Interviewer: The target is a UPF0033 domain-containing protein from Alphaproteobacteria: MNTVHVVDARGMRCPWPALRAAKAMRAHNEVLILADDPIAPGELEALASRRGWQYMTVDDSRGPAFMLVSGQIPQ

The starting antibody Fv is: VH: QVQLVQSGAEVKKPGSSVKVSCKASGYIFRKYHMEWVRQAPGQGLEWMGIIVIVLGITDYNQRFKGRVTITADESTSTAYMELSSLRSEDTAVYYCARGSDNSVLSLALWGQGTLVTVSS VL: DIVMTQTPLSLSVTPGQPASISCRSSQSLTASDGDTFLHWYLQKPGQSPQLLIYEVSNRASGVPDRFSGSGSGTDFTLKISRVEAEDVGVYYCMQSLEGPLTFGQGTKLEIK

Backbone model:
């Protein structure tokens, strides 16, 4: 079973979701971020681009959710 | 030799503005954030705000009611804090600080501080 | 805002004796992922603050092992097992769970 690490940043205004995500990515290769600040999707995508991480939106019953994956390229 | 070097002391009149600089060296400036903390004489530490440099996005302590502006210039690896409409109670030492790779949200690296004196 | 309350506010210690500083937060500092965002700083006379302990119990680089941190939830403690003259200064706890980041009032440590 692959357990994805979840960062719950709902209720936080930017830049706090992105900072929590960056901290989590130091310890985890895949992180699911829950964030509801309307600016957060753009900020998380920009962070991922600058760090070389993959960024994708995902469906989640808890609300807006975003997956970050460290720069692992399948071989 | 990672360090933060701040601009020199300033004396200001009430109602004016001050802009303190914080030059980073020894690391990749844009990969980190920068935070500002002040300390009035004989008092404790007060967080002022943060910039995430690569994104240009800020958050401020509401206590300053929009008087604080934090910016960064990637080409010179320098962060700035500007405090407007200065009052005598703004007399303080102003510090820049950032977190570490081991704990992004701690203040592991501090500048030397900049004394700003506001007097009539 | 999260209020951080330190006790005592002043502490006078004979060299070689232990010291203990308490920090209490107005709400839990533990995030849903299990991380706890409580840090300790020392400001020696005439100097910038320096990080001692991050995330409750992790010593920052170069910090002697006579410094230790513990606690959970809302109650945290910094201990110095044997106080030395160079430990003089003001100690602050700080939370970074949510903005605005907030510090305790400080605890001034003096040598008797």
């Amino acid at each position: 079973m692959n357990t994805v690490h979840v960062v719950d940043a709902r209720g936080m205004r930017c830049p706090w979701p992105a900072l929590r995500a960056a901290k989590a990515m130091r310890a985890h290769n895949e992180v699911l971020i829950l964030a509801d600040d309307p600016i957060a999707p753009g900020e998380l995508e920009a962070l991922a681009s600058r760090r070389g991480w993959q960024y994708m939106t995902v469906d989640d019953s808890r609300g807006p959710a975003f997956m970050l994956v460290s720069g692992q390229i399948p071989q | 030799q990672v360090q933060l070097v701040q601009s020199g002391a300033e004396v200001k009149k009430p109602g004016s503005s001050v802009k303190v600089s914080c030059k980073a060296s020894g690391y990749i400036f844009r990969k980190y954030h920068m935070e500002w903390v002040r300390q009035a004489p004989g008092q404790g530490l007060e967080w002022m705000g943060i910039i995430v440099i690569v994104l240009g996005i800020t958050d401020y302590n509401q206590r300053f009611k929009g008087r604080v502006t934090i910016t960064a210039d990637e080409s010179t690896s320098t962060a700035y804090m500007e405090l407007s409409s200065l009052r005598s109670e703004d007399t303080a030492v102003y510090y820049c600080a950032r977190g570490s790779d081991n704990s992004v949200l701690s203040l592991a690296l501090w500048g030397q501080g900049t004394l700003v004196t506001v007097s009539s | 805002d999260i209020v951080m309350t330190q006790t005592p506010l002043s502490l006078s210690v004979t060299p070689g004796q232990p010291a203990s500083i308490s920090c209490r937060s107005s709400q839990s500092l533990t995030a849903s992922d299990g991380d706890t965002f409580l840090h300790w700083y020392l400001q020696k006379p005439g100097q910038s603050p320096q990080l001692l302990i991050y995330e409750v119990s992790n010593r920052a680089s170069g910090v002697p092992d006579r410094f230790s941190g513990s606690g959970s939830g809302t109650d945290f403690t910094l201990k110095i097992s044997r106080v030395e003259a160079e430990d003089v200064g003001v100690y602050y706890c700080m939370q970074s769970l949510e903005g605005p980041l907030t510090f305790g009032q400080g605890t001034k440590l003096e040598i008797k």

Designer: Every structure here is predicted, and the binding outcomes are computed from those structures rather than measured.

Interviewer: Numbering each chain sequentially, with H: for heavy, L: for light and target residues unprefixed, tell me what H:Asn102Tyr + L:Ser32Arg does to predicted affinity. H:Asn102 has no steady contact, and L:Ser32 grazes Asp8.

Designer: Lowers it in the model, so the starting design remains the current lead. H:Tyr102 finds no steady partner. L:Arg32 forms a salt bridge with Asp8, but repulsion from Arg10 and a lost hydrogen bond between L:Asp33 and His5 may outweigh that.

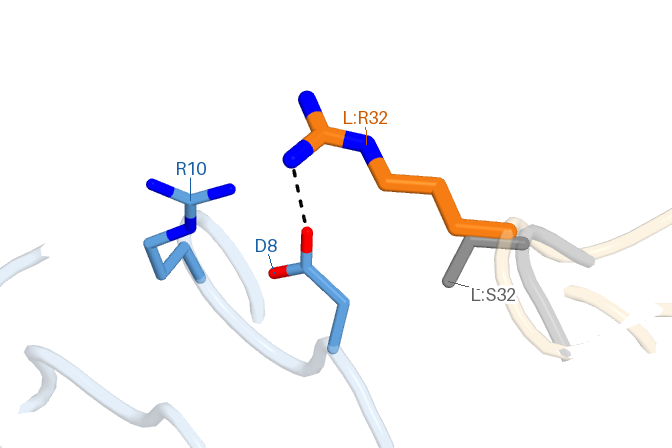
L:Ser32Arg beside Asp8 and Arg10, with the old side chain gray, the new one orange and target residues blue. Each close-up shows one of several predicted models, with close polar atoms joined by dashes; the discussion ignores those that don't recur across predictions.

Interviewer: H:Asp101 rests against Arg26, and L:Asp35 forms a salt bridge with Lys23. Following H:Asp101Tyr + L:Asp35Gly, how does the variant compare with the current lead?

Designer: It is predicted to bind far worse. No reliable pose emerges, so contacts cannot explain why.

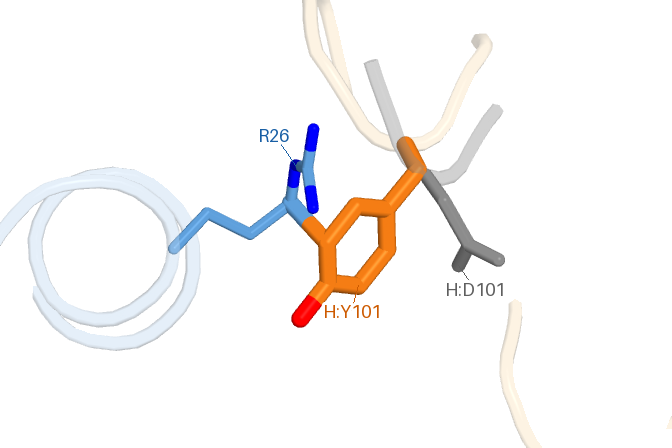
H:Asp101Tyr with Arg26.

Interviewer: Is H:Ile50Tyr + H:Asp101Arg a predicted gain in affinity? The old residues touch Trp16 and Arg26, respectively.

Designer: No, computed affinity drops sharply, and the binder's placement is uncertain. Crowding at Trp16 and repulsion from Arg26 are only possibilities.

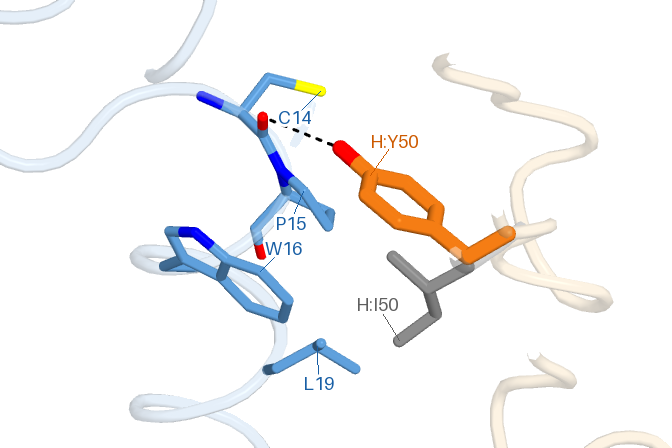
H:Ile50Tyr with Pro15, Trp16 and Leu19.

Interviewer: H:Asp59 forms a salt bridge with Arg13, touches Pro15 and hydrogen-bonds to Trp16, while L:Asp33 hydrogen-bonds to His5. Describe the change in predicted affinity from H:Asp59Phe + L:Asp33Ser.

Designer: It falls steeply. There is no trustworthy pose to inspect, though losing those polar interactions is a plausible cause.

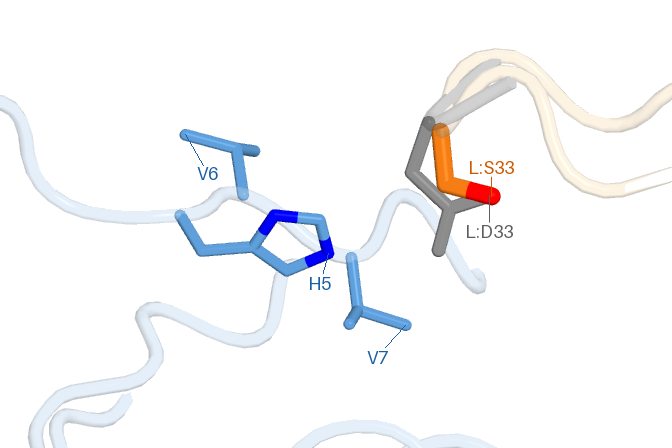
L:Asp33Ser laid onto the earlier pose, near His5, Val6 and Val7.

Interviewer: H:Ile57 lies against Pro15 and Glu43, and H:Val104 against Lys23. Good or bad for binding: H:Ile57Ser + H:Val104Ile?

Designer: Good, by prediction, and this becomes the current lead. H:Ser57 keeps the Pro15 contact and hydrogen-bonds to Glu43, while H:Ile104 reaches both Lys23 and Arg26. A hydroxyl probably suits the carboxylate better than a hydrocarbon does, but either replacement could be responsible.

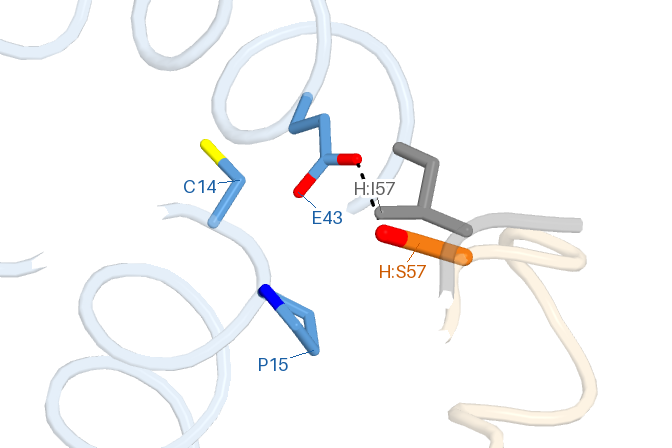
H:Ile57Ser with Cys14, Pro15 and Glu43.

Interviewer: L:Asp35 pairs with Lys23, and L:Leu101 touches Trp16. Tell me what L:Asp35Tyr + L:Leu101Tyr does to modelled affinity.

Designer: Raises it, and both replacements carry forward. L:Tyr35 trades the salt bridge for packing against Lys23 and a hydrogen bond to His28. L:Tyr101 stays on Trp16. The rings may cover these surfaces more fully, though their contributions cannot be separated.

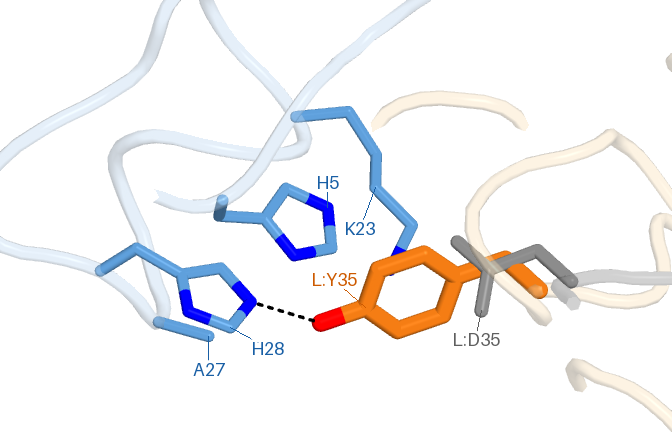
L:Asp35Tyr with His5, Lys23 and His28.

Interviewer: H:Ser57 now bonds to Glu43, and L:Tyr35 to His28. Following H:Ser57Tyr + L:Tyr35Glu, how does binding compare with the current lead?

Designer: It is expected to be much weaker. The complex cannot be modelled confidently, so disruption of those hydrogen bonds is just a guess.

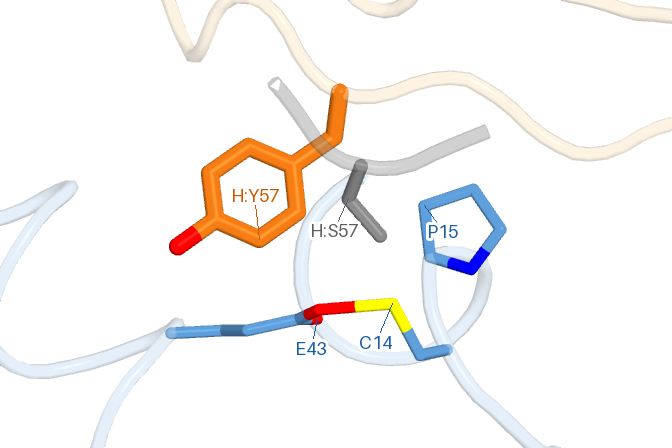
H:Ser57Tyr with Cys14, Pro15 and Glu43.

Interviewer: H:Tyr32 brushes Arg26, and H:Ser57 contacts Pro15 and Glu43. Does H:Tyr32Arg + H:Ser57Asp gain affinity?

Designer: No, it reduces predicted affinity. H:Arg32 sits near Arg51 and H:Asp57 against Glu43, so both probably introduce repulsion between like charges.

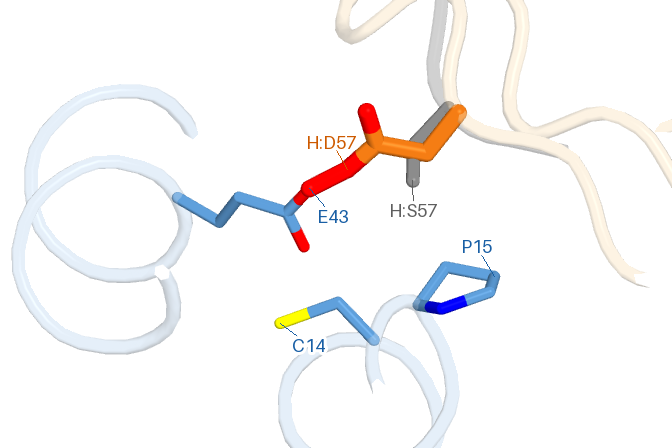
H:Ser57Asp with Cys14, Pro15 and Glu43.

Interviewer: H:Lys31 hydrogen-bonds through its backbone to Arg51, and L:Tyr101 leans on Trp16. Describe the effect of H:Lys31Arg + L:Tyr101Asn.

Designer: Predicted affinity holds about steady, and neither replacement is kept. H:Arg31 preserves the backbone bond, which needs no particular side chain. L:Asn101 hardly reaches Trp16, suggesting that a ring there is dispensable, unless the two effects cancel.

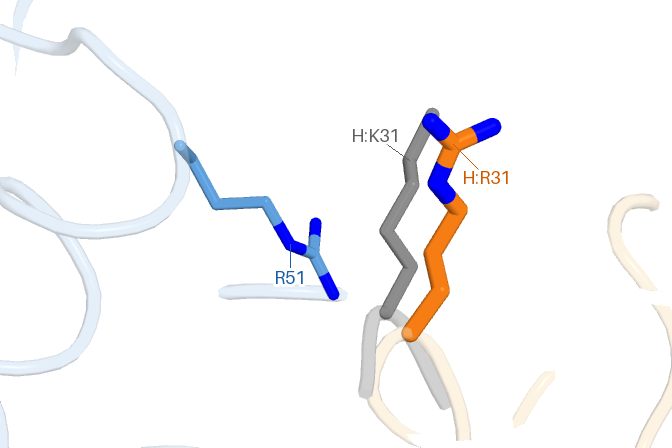
H:Lys31Arg with Arg51.

Interviewer: H:Asp59 engages Arg13 and Trp16, while H:Leu105 touches Leu19 and Lys23. Good or bad for binding: H:Asp59Val + H:Leu105Glu?

Designer: Very bad, in the prediction. The pose shifts, leaving H:Val59 against Cys14 and H:Glu105 against Trp16, with a salt bridge to Arg20. H:Trp47 and H:Ile50 both lose Trp16. The new bridge apparently cannot repay the lost polar bonds and hydrophobic packing.

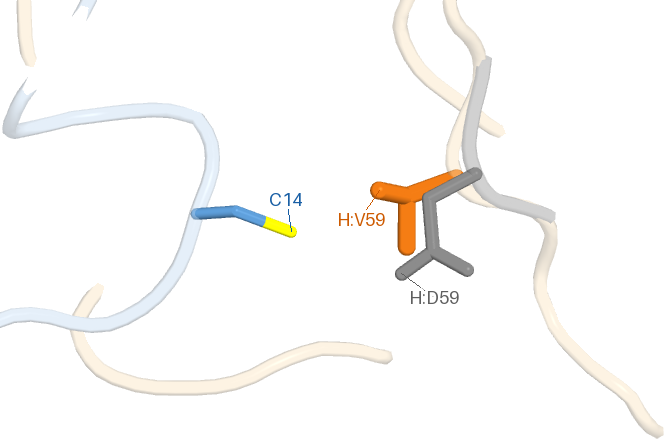
H:Asp59Val near Cys14, with the old binder laid onto the new pose.

Interviewer: H:Arg30 skims Arg50, and H:His33 rests on Leu19. Tell me what H:Arg30Asn + H:His33Pro does to computed affinity.

Designer: Raises it, making this the current lead. H:Asn30 hydrogen-bonds to Arg51 through both backbone and side chain, and H:Pro33 keeps Leu19. H:Lys31 and H:Val54 gain backbone bonds to Arg26 and Arg50, respectively. Removing a positive charge near these arginines may help, and proline may steady the loop.

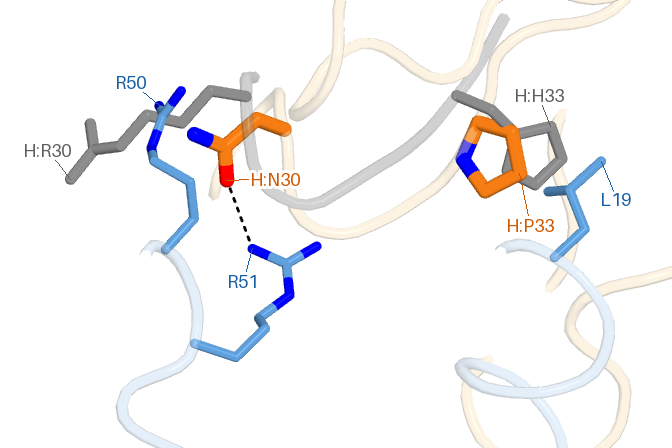
H:Arg30Asn + H:His33Pro with Leu19, Arg50 and Arg51.

Interviewer: L:Asp33 hydrogen-bonds to His5, and L:Gly99 lightly touches Arg13 and Trp16. Following L:Asp33Leu + L:Gly99Phe, how does the variant compare with the current lead?

Designer: It is predicted to bind far worse, with no dependable pose. Leucine's side chain cannot make that hydrogen bond, and phenylalanine may not fit where glycine does, but both explanations are speculative.

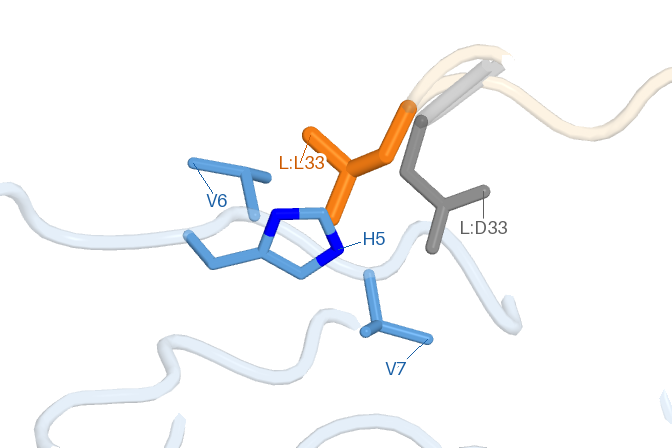
L:Asp33Leu laid onto the earlier pose, near His5, Val6 and Val7.

Interviewer: H:Val54 contacts Arg50 and Arg51, and H:Asp59 holds Arg13, Pro15 and Trp16. Is H:Val54Tyr + H:Asp59Phe a gain in affinity?

Designer: No, modelled affinity declines. H:Tyr54 lies along Ala46, Leu47 and Arg50 without the backbone bond, and H:Asn30 switches from Arg51 to Arg50. H:Phe59 still touches Arg13 and Trp16, but packing seems a poor substitute for a salt bridge and hydrogen bond.

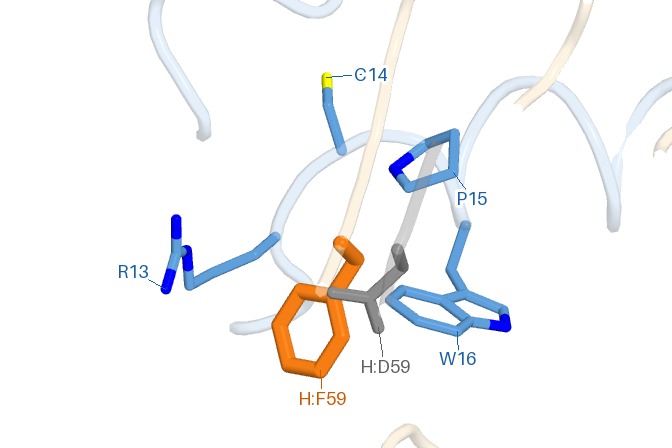
H:Asp59Phe with Arg13, Pro15 and Trp16.

Interviewer: H:Ile50 touches Trp16 and Leu19, and L:Phe37 lies across Arg20 and Lys23. Describe the change from H:Ile50Leu + L:Phe37Asp.

Designer: Predicted affinity falls. L:Asp37 forms salt bridges with both basic residues, but H:Leu50 keeps only Leu19. H:Trp47 also loses Trp16, and H:Leu105 loses Leu19. That hydrophobic packing may be worth more than the added charge pairs.

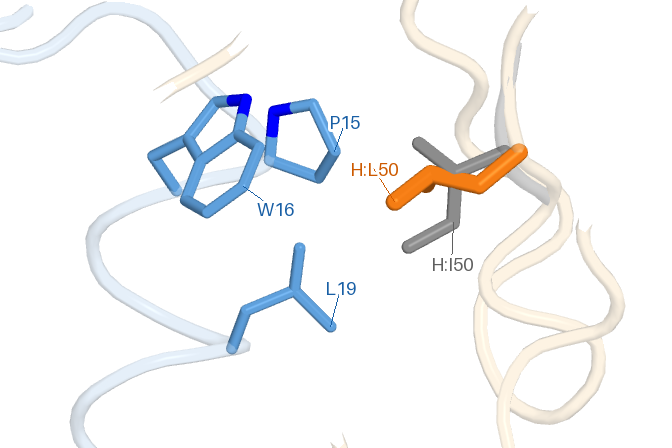
H:Ile50Leu with Pro15, Trp16 and Leu19.

Interviewer: With H:Asp59 bonded to Arg13 and Trp16, and L:Phe37 on Arg20 and Lys23, is H:Asp59Ser + L:Phe37Tyr good or bad for binding?

Designer: Bad, as computed. L:Tyr37 preserves the ring's contacts, whereas H:Ser59 touches Pro15 and Trp16 without either polar bond. Losing the aspartate is the likelier cause, although L:Asp33 also lets go of His5.

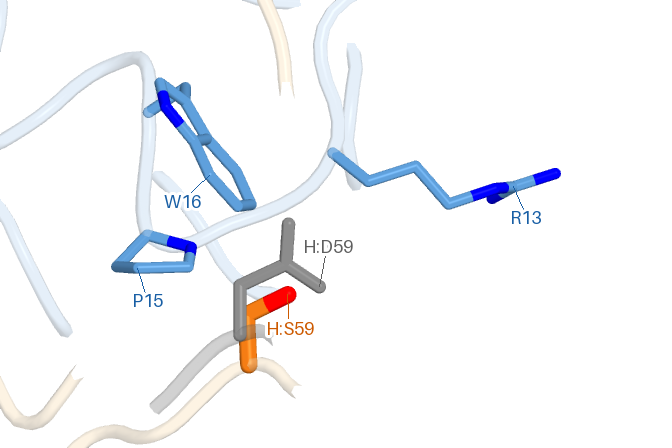
H:Asp59Ser with Arg13, Pro15 and Trp16.

Interviewer: H:Tyr32 grazes Arg26, and H:Val52 sits on Pro15 and Leu19. Tell me what H:Tyr32Thr + H:Val52Ile does to predicted affinity.

Designer: Leaves it essentially unchanged, so the current lead stays. H:Thr32 only brushes Arg26 and Arg51, and H:Ile52 keeps valine's partners, which probably explains the similarity.

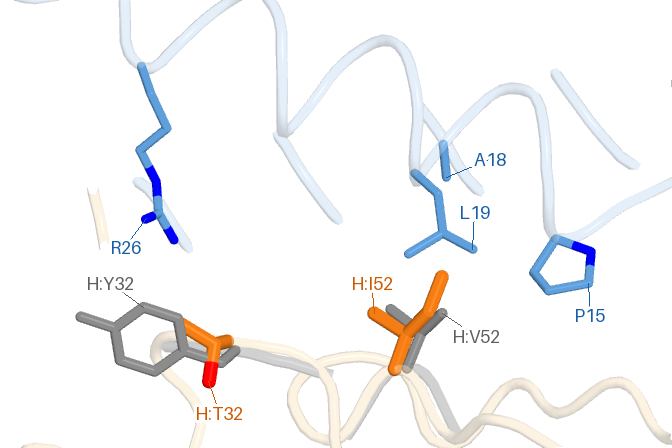
H:Tyr32Thr + H:Val52Ile with Pro15, Leu19 and Arg26.

Interviewer: Which design comes out best overall?

Designer: The one carrying H:Arg30Asn + H:His33Pro + H:Ile57Ser + H:Val104Ile + L:Asp35Tyr + L:Leu101Tyr. It has a confidently modelled interface and is predicted to bind far better than the start.

Its sequence is: VH: QVQLVQSGAEVKKPGSSVKVSCKASGYIFNKYPMEWVRQAPGQGLEWMGIIVIVLGSTDYNQRFKGRVTITADESTSTAYMELSSLRSEDTAVYYCARGSDNSILSLALWGQGTLVTVSS VL: DIVMTQTPLSLSVTPGQPASISCRSSQSLTASDGYTFLHWYLQKPGQSPQLLIYEVSNRASGVPDRFSGSGSGTDFTLKISRVEAEDVGVYYCMQSLEGPYTFGQGTKLEIK

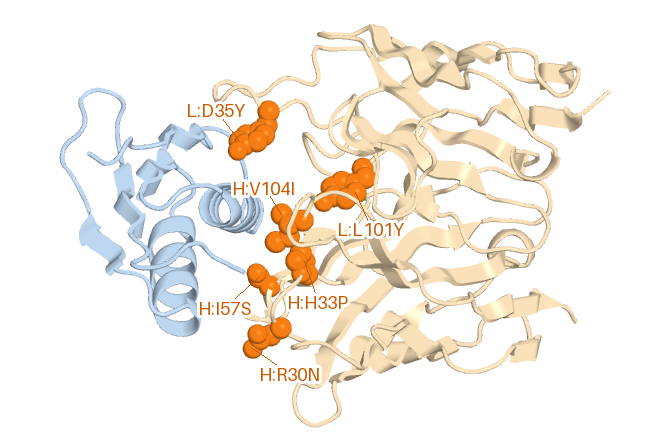
The final complex, with the target pale blue, the binder pale orange and side chains that differ from the start as orange spheres.

Interviewer: What does this target want from a binder?

Designer: The predictions favor hydrophobic cover over Pro15, Trp16 and Leu19, supplied by H:Pro33, H:Trp47, H:Ile50, H:Val52 and H:Leu105. Beside that patch they favor H:Asp59, bonded to Arg13 and Trp16. Every variant replacing it fares worse, though replacements always come in pairs, so individual preferences are inferred.

Around this core, they favor small neutral hydrogen-bonding residues, with H:Ser57 facing Glu43 and H:Asn30 facing Arg51. Lys23 appears to suit packing from H:Ile104, L:Tyr35 and L:Phe37, with L:Glu55 supplying the countercharge. H:Asp101 at Arg26 and L:Asp33 at His5 look worth keeping, while L:Tyr101 seems more negotiable.

They disfavor like charges near Glu43 or the target's arginines, and trading hydrophobic contacts at H:Leu105 or L:Phe37 for acidic side chains, even when new salt bridges form.